The target is a protein from an Acidobacteriota bacterium, annotated as containing the N-terminal domain of the thiol:disulfide interchange protein DsbD. The site is a stretch of β-strands with two cysteines and two aromatic residues, bordered by loops with several charged side chains.

Target sequence: MRPFAAALIVLAPAAAMAISDHFAVSAAYVPPAKPRAAASVAVTFIANDPDVKINQEPAPRLKLDPEQSVLVDRQAPPAPLKGDSAGEPKYLDPSLPVAFPVALNPKAPKGEQPVKGTVTYFYCSKREGWCKKGSSEVAFTVAVP

The starting design is a 73-residue minibinder: NKKFKKKLKKKLKKIMDKLVKAGVSQEDIVKIMRIIRRIARRPGIIDVFLQVQAHLLEEFPGVSLDGVFKDDQ

The predicted pose of the binder on its target:
């Protein structure tokens, strides 16, 4: 009789990060800094190719899963974007997140609540002379007080 | 300068032909042409073409731009 070696399948927790051909895209909920300030979803882009840059215009967009009820702003424009120079259509600074203003649903259940969404964005290679549309799924947790 | 204006006109003609062929309304074409004229005032020919391409991808996602921005050297 041969002893069966139990193959232990270690389930590593999946990183809350969507990876495309050119970017890893993540999102995090940022609660209001002050009682009257807006909350936000901060989206971060990590480029796989330093020659590929994300456009400031057209700006990235965030669309929350229509079936979630934790956040009321399902499709919000970003807060003013930071880039290379004021007054010119430029690329995003990849070291800074893109902030999307959101609000908690007053009826949201308390505690850690999962939220999913889709980030759409436009990116270009100046070296190769093309632009493409990107679409990345994101998942994050909202701590509802 | 004059070389940039000639290149831009050639690209715009290709863009217009693709938009019309795809059935894009005249009103939407006028809207995108207004955006393109604003962008074309910026320095840097390649940056203008990239910005135009990105706005067309946003406004008309079903329209192919293959061959429009390729340099035929």
């Amino acid at each position: 009789m041969r002893p069966f070696a139990a193959a232990l399948i270690v389930l590593a927790p999946a990183a809350a990060m969507a990876i495309s051909d050119h970017f890893a895209v993540s999102a995090a909920y940022v609660p209001p800094a002050k009682p009257r300030a807006a909350a936000s979803v901060a989206v971060t882009f990590i480029a796989n190719d330093p020659d590929v840059k994300i456009n400031q215009e057209p700006a990235p967009r965030l669309k929350l899963d229509p079936e979630q009820s934790v956040l009321v702003d399902r499709q919000a424009p970003p807060a003013p974007l930071k880039g290379d120079s004021a007054g010119e259509p430029k690329y995003l600074d990849p070291s800074l997140p893109v902030a999307f203003p959101v609000a908690l649903n007053p009826k949201a259940p308390k505690g850690e609540q999962p939220v999913k969404g889709t980030v759409t964005y436009f990116y270009c290679s100046k070296r190769e002379g093309w632009c493409k549309k990107g679409s990345s799924e994101v998942a994050f947790t909202v701590a509802v007080p | 300068n004059k070389k940039f204006k000639k290149k831009l006109k050639k690209k715009l003609k290709k863009i217009m032909d693709k938009l019309v062929k795809a059935g894009v309304s005249q009103e939407d074409i006028v809207k995108i042409m207004r955006i393109i004229r604003r962008i074309a005032r910026r320095p840097g020919i390649i940056d203008v073409f990239l910005q135009v391409q990105a706005h067309l991808l946003e406004e008309f996602p079903g329209v192919s731009l293959d061959g429009v921005f390729k340099d035929d050297q």

The binder's third helix lies against target residues Phe122 to Lys132 and the nearby loop carrying Glu57 and Pro58. All structures and effects on binding described here are computed predictions, not measurements. Each trial is made on, and compared with, the best design so far, called the parent.

Trial 1 is R42M, at a binder loop arginine that only grazes target Glu57. The result is a large predicted gain, and the variant becomes the parent. Met42 rests against target Lys90. A neutral, flexible side chain plausibly suits the hydrocarbon stem of that lysine better than another positive charge would.

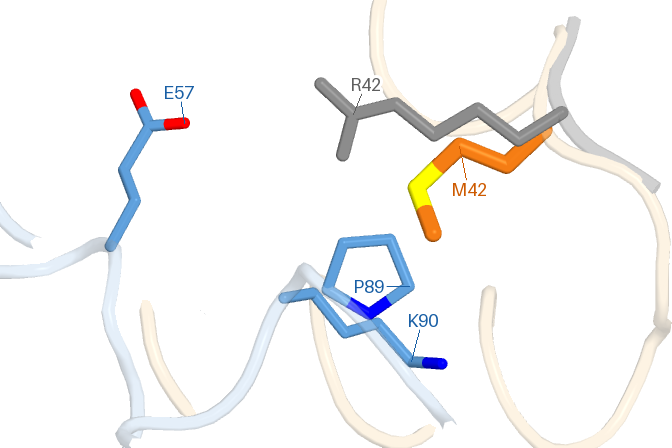
R42M near target Glu57, Pro89 and Lys90, with the old side chain in gray, the new one in orange and target residues in blue. Dashes in these pictures mark polar contacts in a single prediction; the text goes by what most predictions agree on, which may be fewer bonds.

Trial 2 pairs D47H and E58I in helix 3. Asp47 forms a salt bridge with target Lys126 while sitting near the like-charged Glu88, and the binder's Glu58 lies against target Pro58 and Phe122. The pair scores far below the parent and is dropped. The variant cannot be placed reliably on the target, so there are no contacts to show which substitution is responsible.

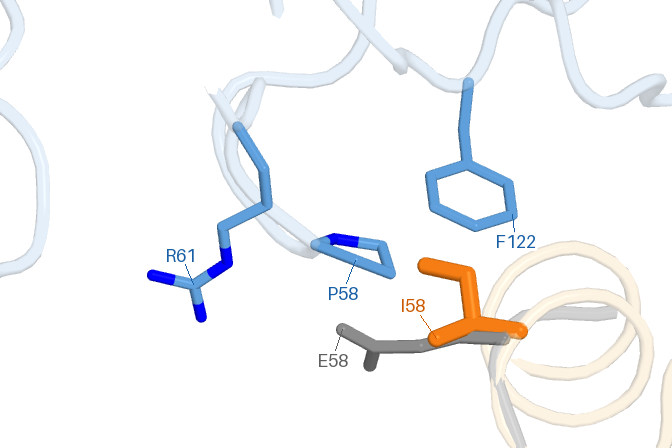
E58I overlaid on the parent's pose, with target Pro58, Arg61 and Phe122.

Trial 3 combines Q51E and A54V in the same helix, where Gln51 touches target Lys90 and Ala54 touches target Pro58 and Cys131. This variant is predicted to bind much better, and both substitutions are carried forward. Val54 also reaches target Phe122, while Glu51 meets target Pro89 despite the negative Glu88 nearby. The binder's Phe69 settles onto target Gly129 and Trp130, and a few contacts go, including the salt bridge from binder Arg38 to target Glu57. Valine may fill a hydrophobic gap that alanine leaves open, but the credit belongs to the pair.

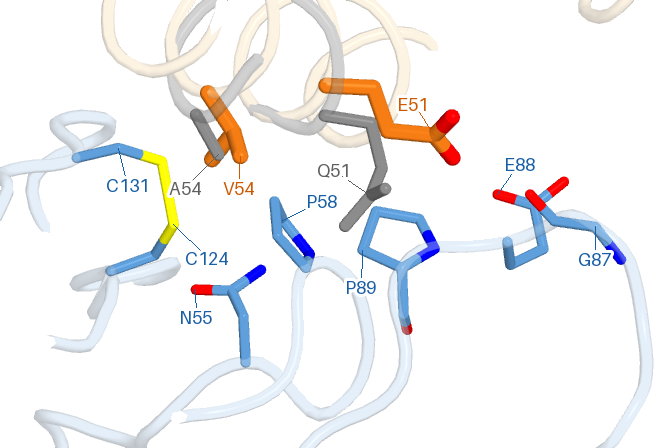
A54V and Q51E with target residues including Pro58, Glu88, Pro89 and Cys131.

Trial 4 makes Q53Y and F69L. Gln53, in helix 3, hydrogen-bonds to the backbone of target Gly129 and Cys131 and leans on Trp130 and Cys131. Phe69, in the binder's tail loop, covers target Gly129 and Trp130. Together the substitutions are expected to hurt badly, so the parent stays. Both new residues touch target Trp130 and Cys131, but Tyr53 keeps only the hydrogen bond to Cys131. The binder also shifts and loses its salt bridge to target Lys126, perhaps because the ring is too bulky for the glutamine's place.

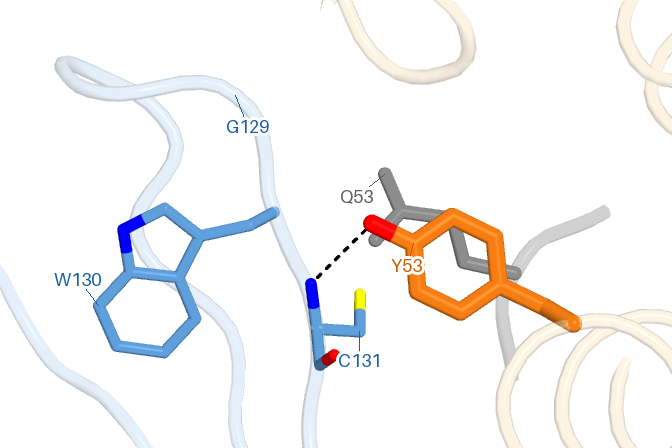
Q53Y beside target Gly129, Trp130 and Cys131.

In trial 5, E51Y and Q53V replace the glutamate on target Pro89 and the glutamine bonded to the target's backbone. The predicted loss is large, and neither is kept. Tyr51 only brushes target Glu57 and Pro89, and Val53 touches just Cys131. A valine side chain cannot form hydrogen bonds, which is probably part of the cost.

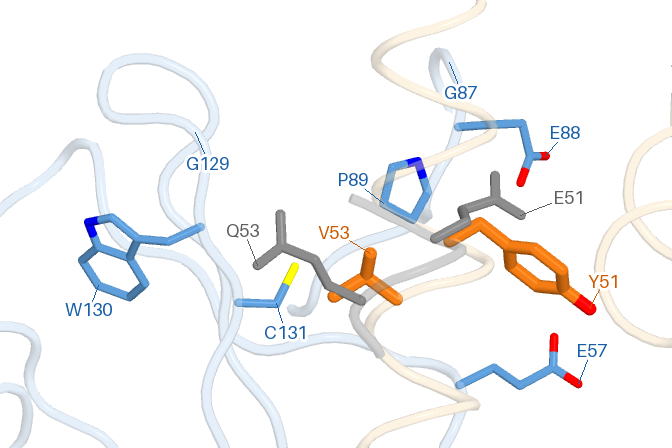
Q53V and E51Y with target Glu57, Pro89 and Gly129 to Cys131.

Trial 6 is L50I alone, at a helix 3 leucine lying across target Lys126, Gly129, Trp130 and Cys131. It is predicted to diminish binding and is set aside. Ile50 keeps target Cys131 but trades the others for Pro89 and Cys124. The two side chains are the same size, so shape is the likely issue, with leucine fitting the turn between the target's strands better.

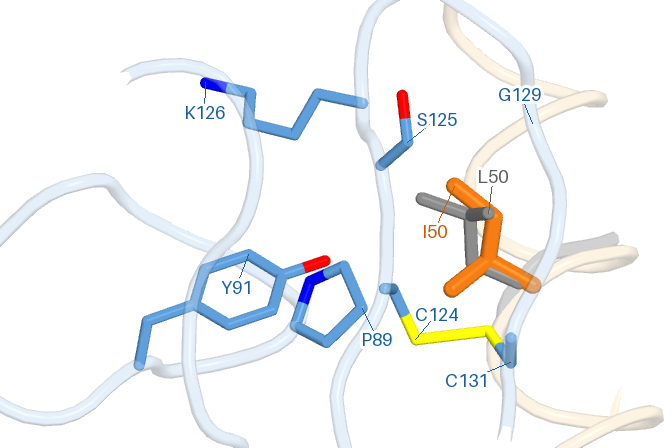
L50I among target Pro89, Cys124, Lys126, Gly129 and Cys131.

Trial 7 brings M16L, D47V and E58Y. Met16, in helix 1, has no lasting contact with the target. Asp47 touches target Pro89 and pairs with Lys126, and binder Glu58 sits on target Pro58 and Phe122. The trio scores above the parent and replaces it. Leu16 stays off the interface, Val47 hardly reaches target Lys126, and Tyr58 keeps the glutamate's partners. An aromatic ring should suit proline and phenylalanine better than a carboxylate does, though its effect is not isolated. The salt bridge is evidently dispensable in this combination.

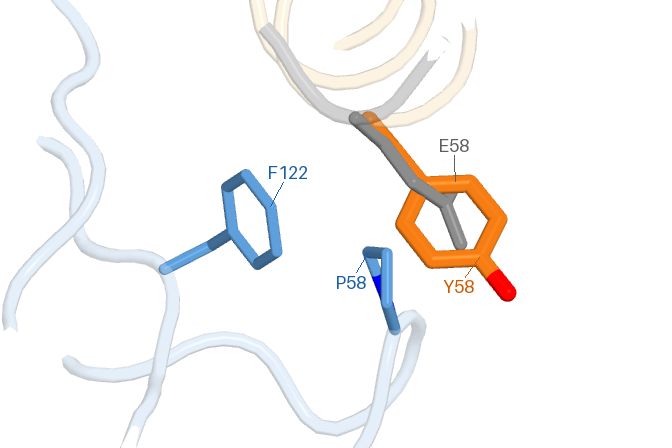
E58Y beside target Pro58 and Phe122.

Trial 8 joins K31R, at a helix 2 position away from the interface, with Q53S, at the glutamine bonded to target Gly129 and Cys131. The variant is predicted to bind much worse and is discarded. No dependable pose emerges. Serine is polar but may be too short to make the same bonds, and a contribution from K31R cannot be excluded.

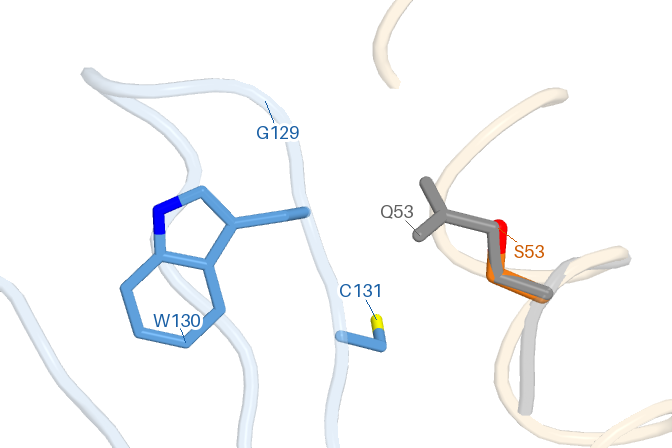
Q53S with target Gly129, Trp130 and Cys131.

Trial 9, F69P, changes only the loop phenylalanine on target Gly129 and Trp130. A large predicted loss follows, so Phe69 stays. Pro69 still touches the tryptophan but no longer the glycine. Proline offers less surface and restricts the backbone, and either could spoil the loop's fit.

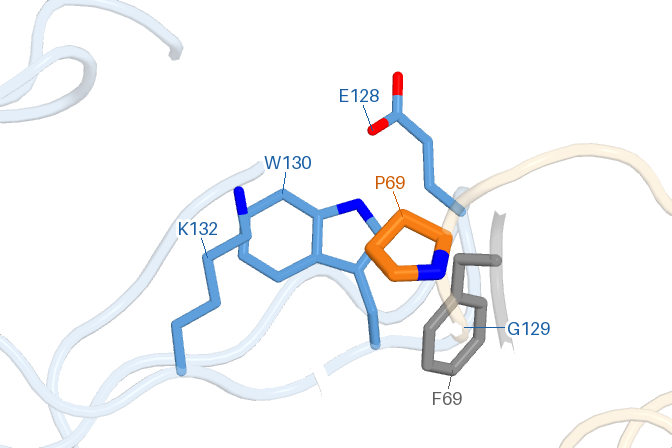
F69P near target Glu128, Gly129, Trp130 and Lys132.

Trial 10 combines F49L, L50A and F69Y. Phe49, in helix 3, skims target Gly129. Leu50 spans target Cys124, Lys126 and Gly129 to Cys131, and Phe69 lies on target Gly129 and Trp130. The set scores far below the parent and is dropped. Its placement is uncertain. Cutting the well-connected leucine back to a methyl group is a reasonable suspect, but the three effects cannot be separated.

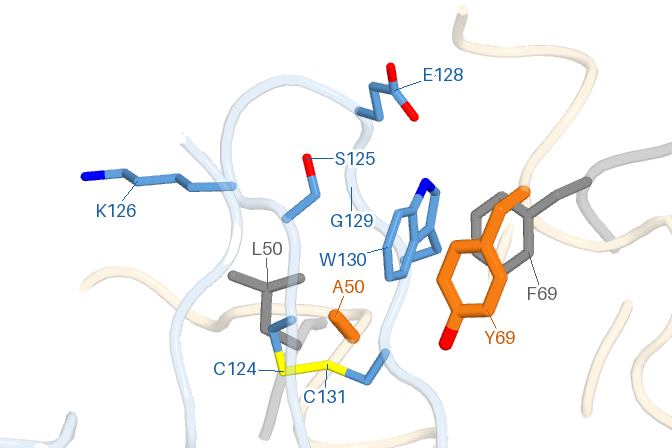
L50A and F69Y overlaid on the parent's pose, with target Cys124, Lys126 and Gly129 to Cys131.

Trial 11 is E51M, at a glutamate that in this parent makes only glancing contact with target Lys90. It is expected to hurt considerably, and Glu51 is retained. Met51 rests on target Pro89, and binder Leu57 picks up target Cys131. These contacts do not explain the result.

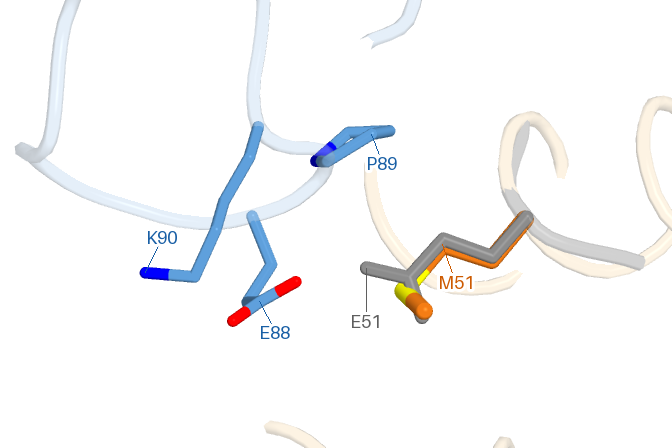
E51M beside target Glu88, Pro89 and Lys90.

Trial 12 makes Q53A and E59N in helix 3. Gln53 holds the backbone of target Gly129 and Cys131, whereas Glu59 has no regular partner on the target. The pair is predicted to diminish binding sharply and is not kept. Ala53 makes no lasting contact, and binder Phe69 loses target Gly129. New bonds appear, from binder Lys9 to target Glu88 and from binder Arg37 to the backbone of target Glu128 and Gly129, but they apparently cannot make up for what is lost.

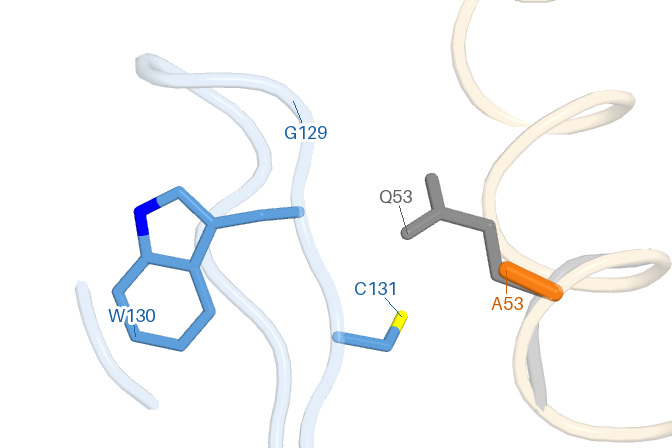
Q53A next to target Gly129, Trp130 and Cys131.

Trial 13, Q26N, shortens a helix 2 residue that does not engage the target. Predicted binding is essentially unchanged, and the parent stays. Asn26 is also off the interface, which probably explains why such a conservative substitution matters so little.

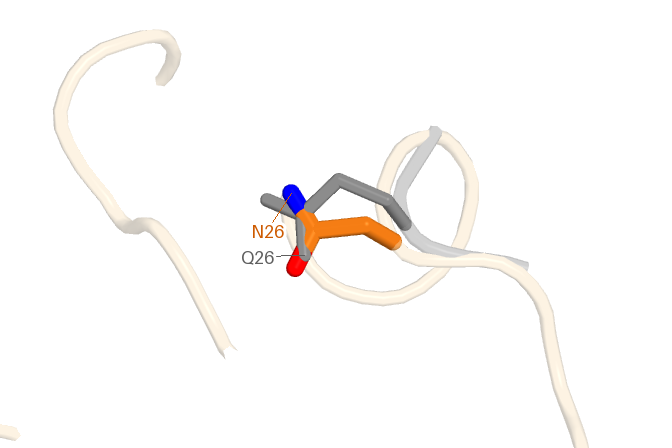
Q26N with the parent overlaid on the variant's pose and no target residue close enough to draw.

Trial 14 puts E51M, Q53A and F69P together. The old residues respectively graze target Lys90, bond to the target's backbone, and cover its Gly129 and Trp130. The combination scores far below the parent and is rejected. It yields no trustworthy pose, and nothing suggests that these substitutions compensate for one another.

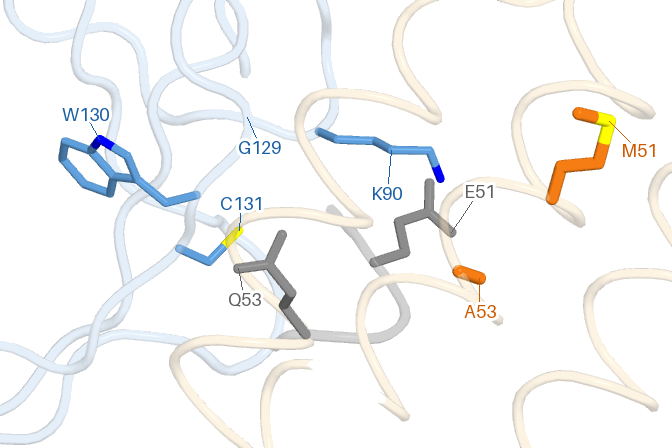
Q53A and E51M overlaid on the parent's pose, with target Lys90 and Gly129 to Cys131.

Trial 15 makes L50M, Q53M and V54I. All three old residues touch target Cys131, with Leu50 also on the turn, Gln53 on the target's backbone, and Val54 on target Pro58 and Phe122. The predicted loss is large, so the parent stands. The complex is too uncertain to read contacts from, but keeping these positions hydrophobic or making them so seems to be no substitute for exact shape and hydrogen bonding.

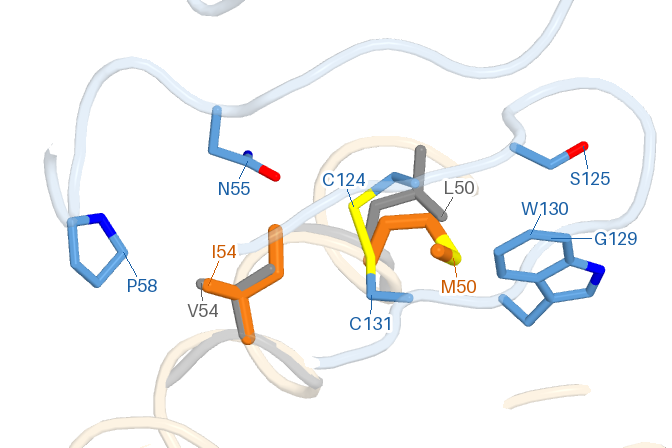
L50M and V54I overlaid on the parent's pose, with target Pro58, Cys124, Trp130 and Cys131.

Trial 16 isolates V54I, adding one carbon to the valine against target Pro58, Phe122 and Cys131. The variant is predicted to bind much worse and is dropped. Ile54 keeps those partners and adds target Cys124, but the binder moves and its Phe69 comes off target Gly129 and Trp130. The space probably cannot take the extra bulk without displacing the binder.

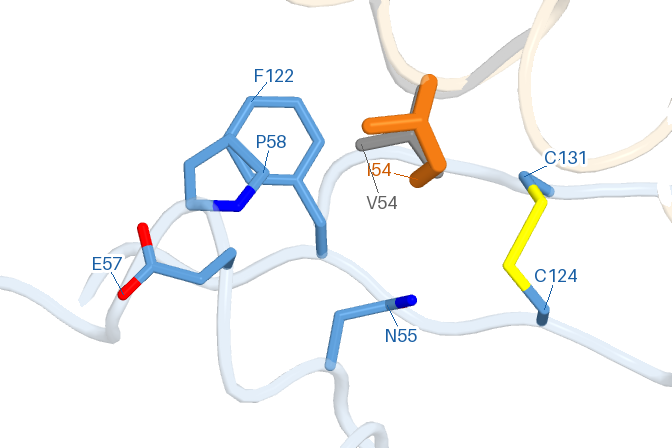
V54I among target Pro58, Phe122, Cys124 and Cys131.

Trial 17 is L57Y, at a helix 3 leucine resting on target Phe122 and Lys132. It scores far below the parent, which is kept. There is no reliable pose to inspect, though a rigid ring with a polar tip may be too large here.

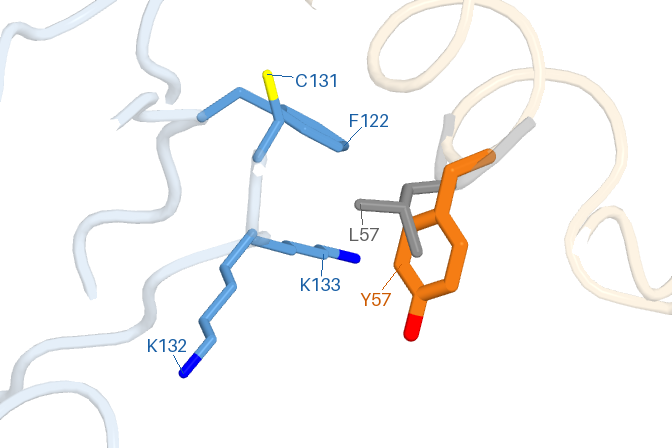
L57Y with target Phe122, Cys131, Lys132 and Lys133.

Trial 18, L57V, puts a smaller residue in place of that leucine on target Phe122 and Lys132. This is also expected to hurt greatly, and Leu57 remains. The placement is again uncertain. Valine has less reach and is less favorable in a helix, and together with tyrosine it suggests a position tuned to leucine's size and shape.

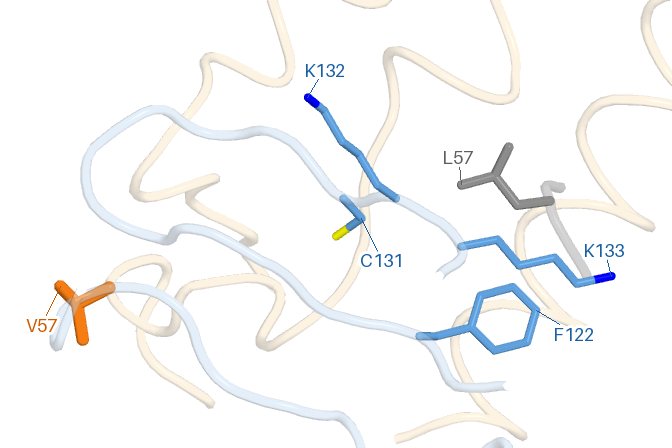
L57V overlaid on the parent's pose, with target Phe122 and Cys131 to Lys133.

Trial 19 is Q53E, which turns the amide bonded to target Gly129 and Cys131 into a carboxylate of nearly the same shape. It brings a large predicted loss and is not adopted. No convincing pose is found. Glutamine can both donate and accept hydrogen bonds, whereas charged glutamate only accepts, so it probably cannot satisfy a backbone carbonyl and is costly to bury.

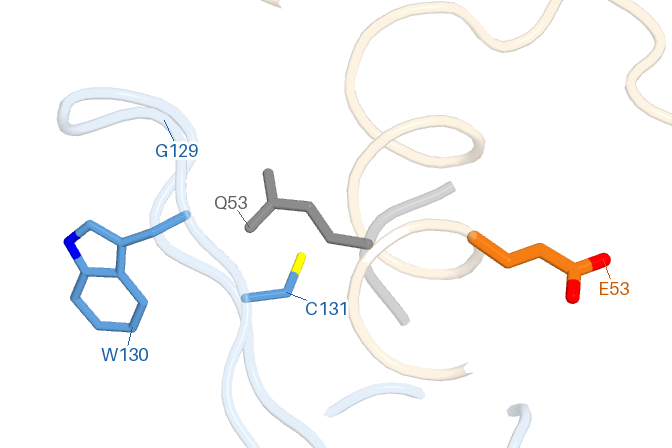
Q53E against target Gly129, Trp130 and Cys131.

The best design overall is the one from trial 7. It carries M16L, R42M, D47V, Q51E, A54V and E58Y, has a confidently modelled interface, and is predicted to bind much better than the starting design.

Its sequence is: NKKFKKKLKKKLKKILDKLVKAGVSQEDIVKIMRIIRRIARMPGIIVVFLEVQVHLLYEFPGVSLDGVFKDDQ

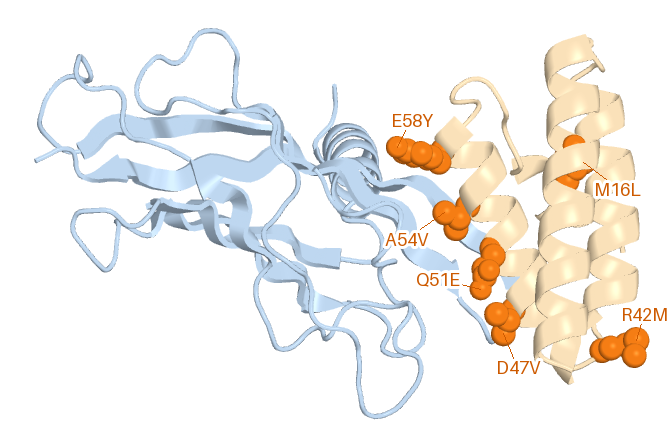
The whole final complex, with the target in pale blue, the binder in pale orange and the side chains that differ from the start as orange spheres.

Against this target, the predictions favor a helix with a closely fitted hydrophobic face and one polar anchor. That anchor is binder Gln53, whose amide bonds to the backbone of target Gly129 and Cys131. Every variant replacing it scores far lower, although only Q53E tests the position alone. Around it, the favored binder residues are leucine at 50 across the target's turn, valine at 54 against target Pro58, Phe122 and Cys131, leucine at 57 on target Phe122 and Lys132, and phenylalanine at 69 over target Gly129 and Trp130. Binder Ile46 on target Lys126 and binder Tyr58 on target Pro58 and Phe122 complete the interface, with less direct evidence for what they need.

At the binder's edge, the predictions prefer methionine to arginine at 42 and glutamate to methionine at 51, though neither is among the main final contacts, and they do not require a salt bridge from position 47. They argue against losing the amide at 53, β-branching at 50 or 57, extra bulk at 54 or 57, and proline at 69, even when such a substitution adds contacts.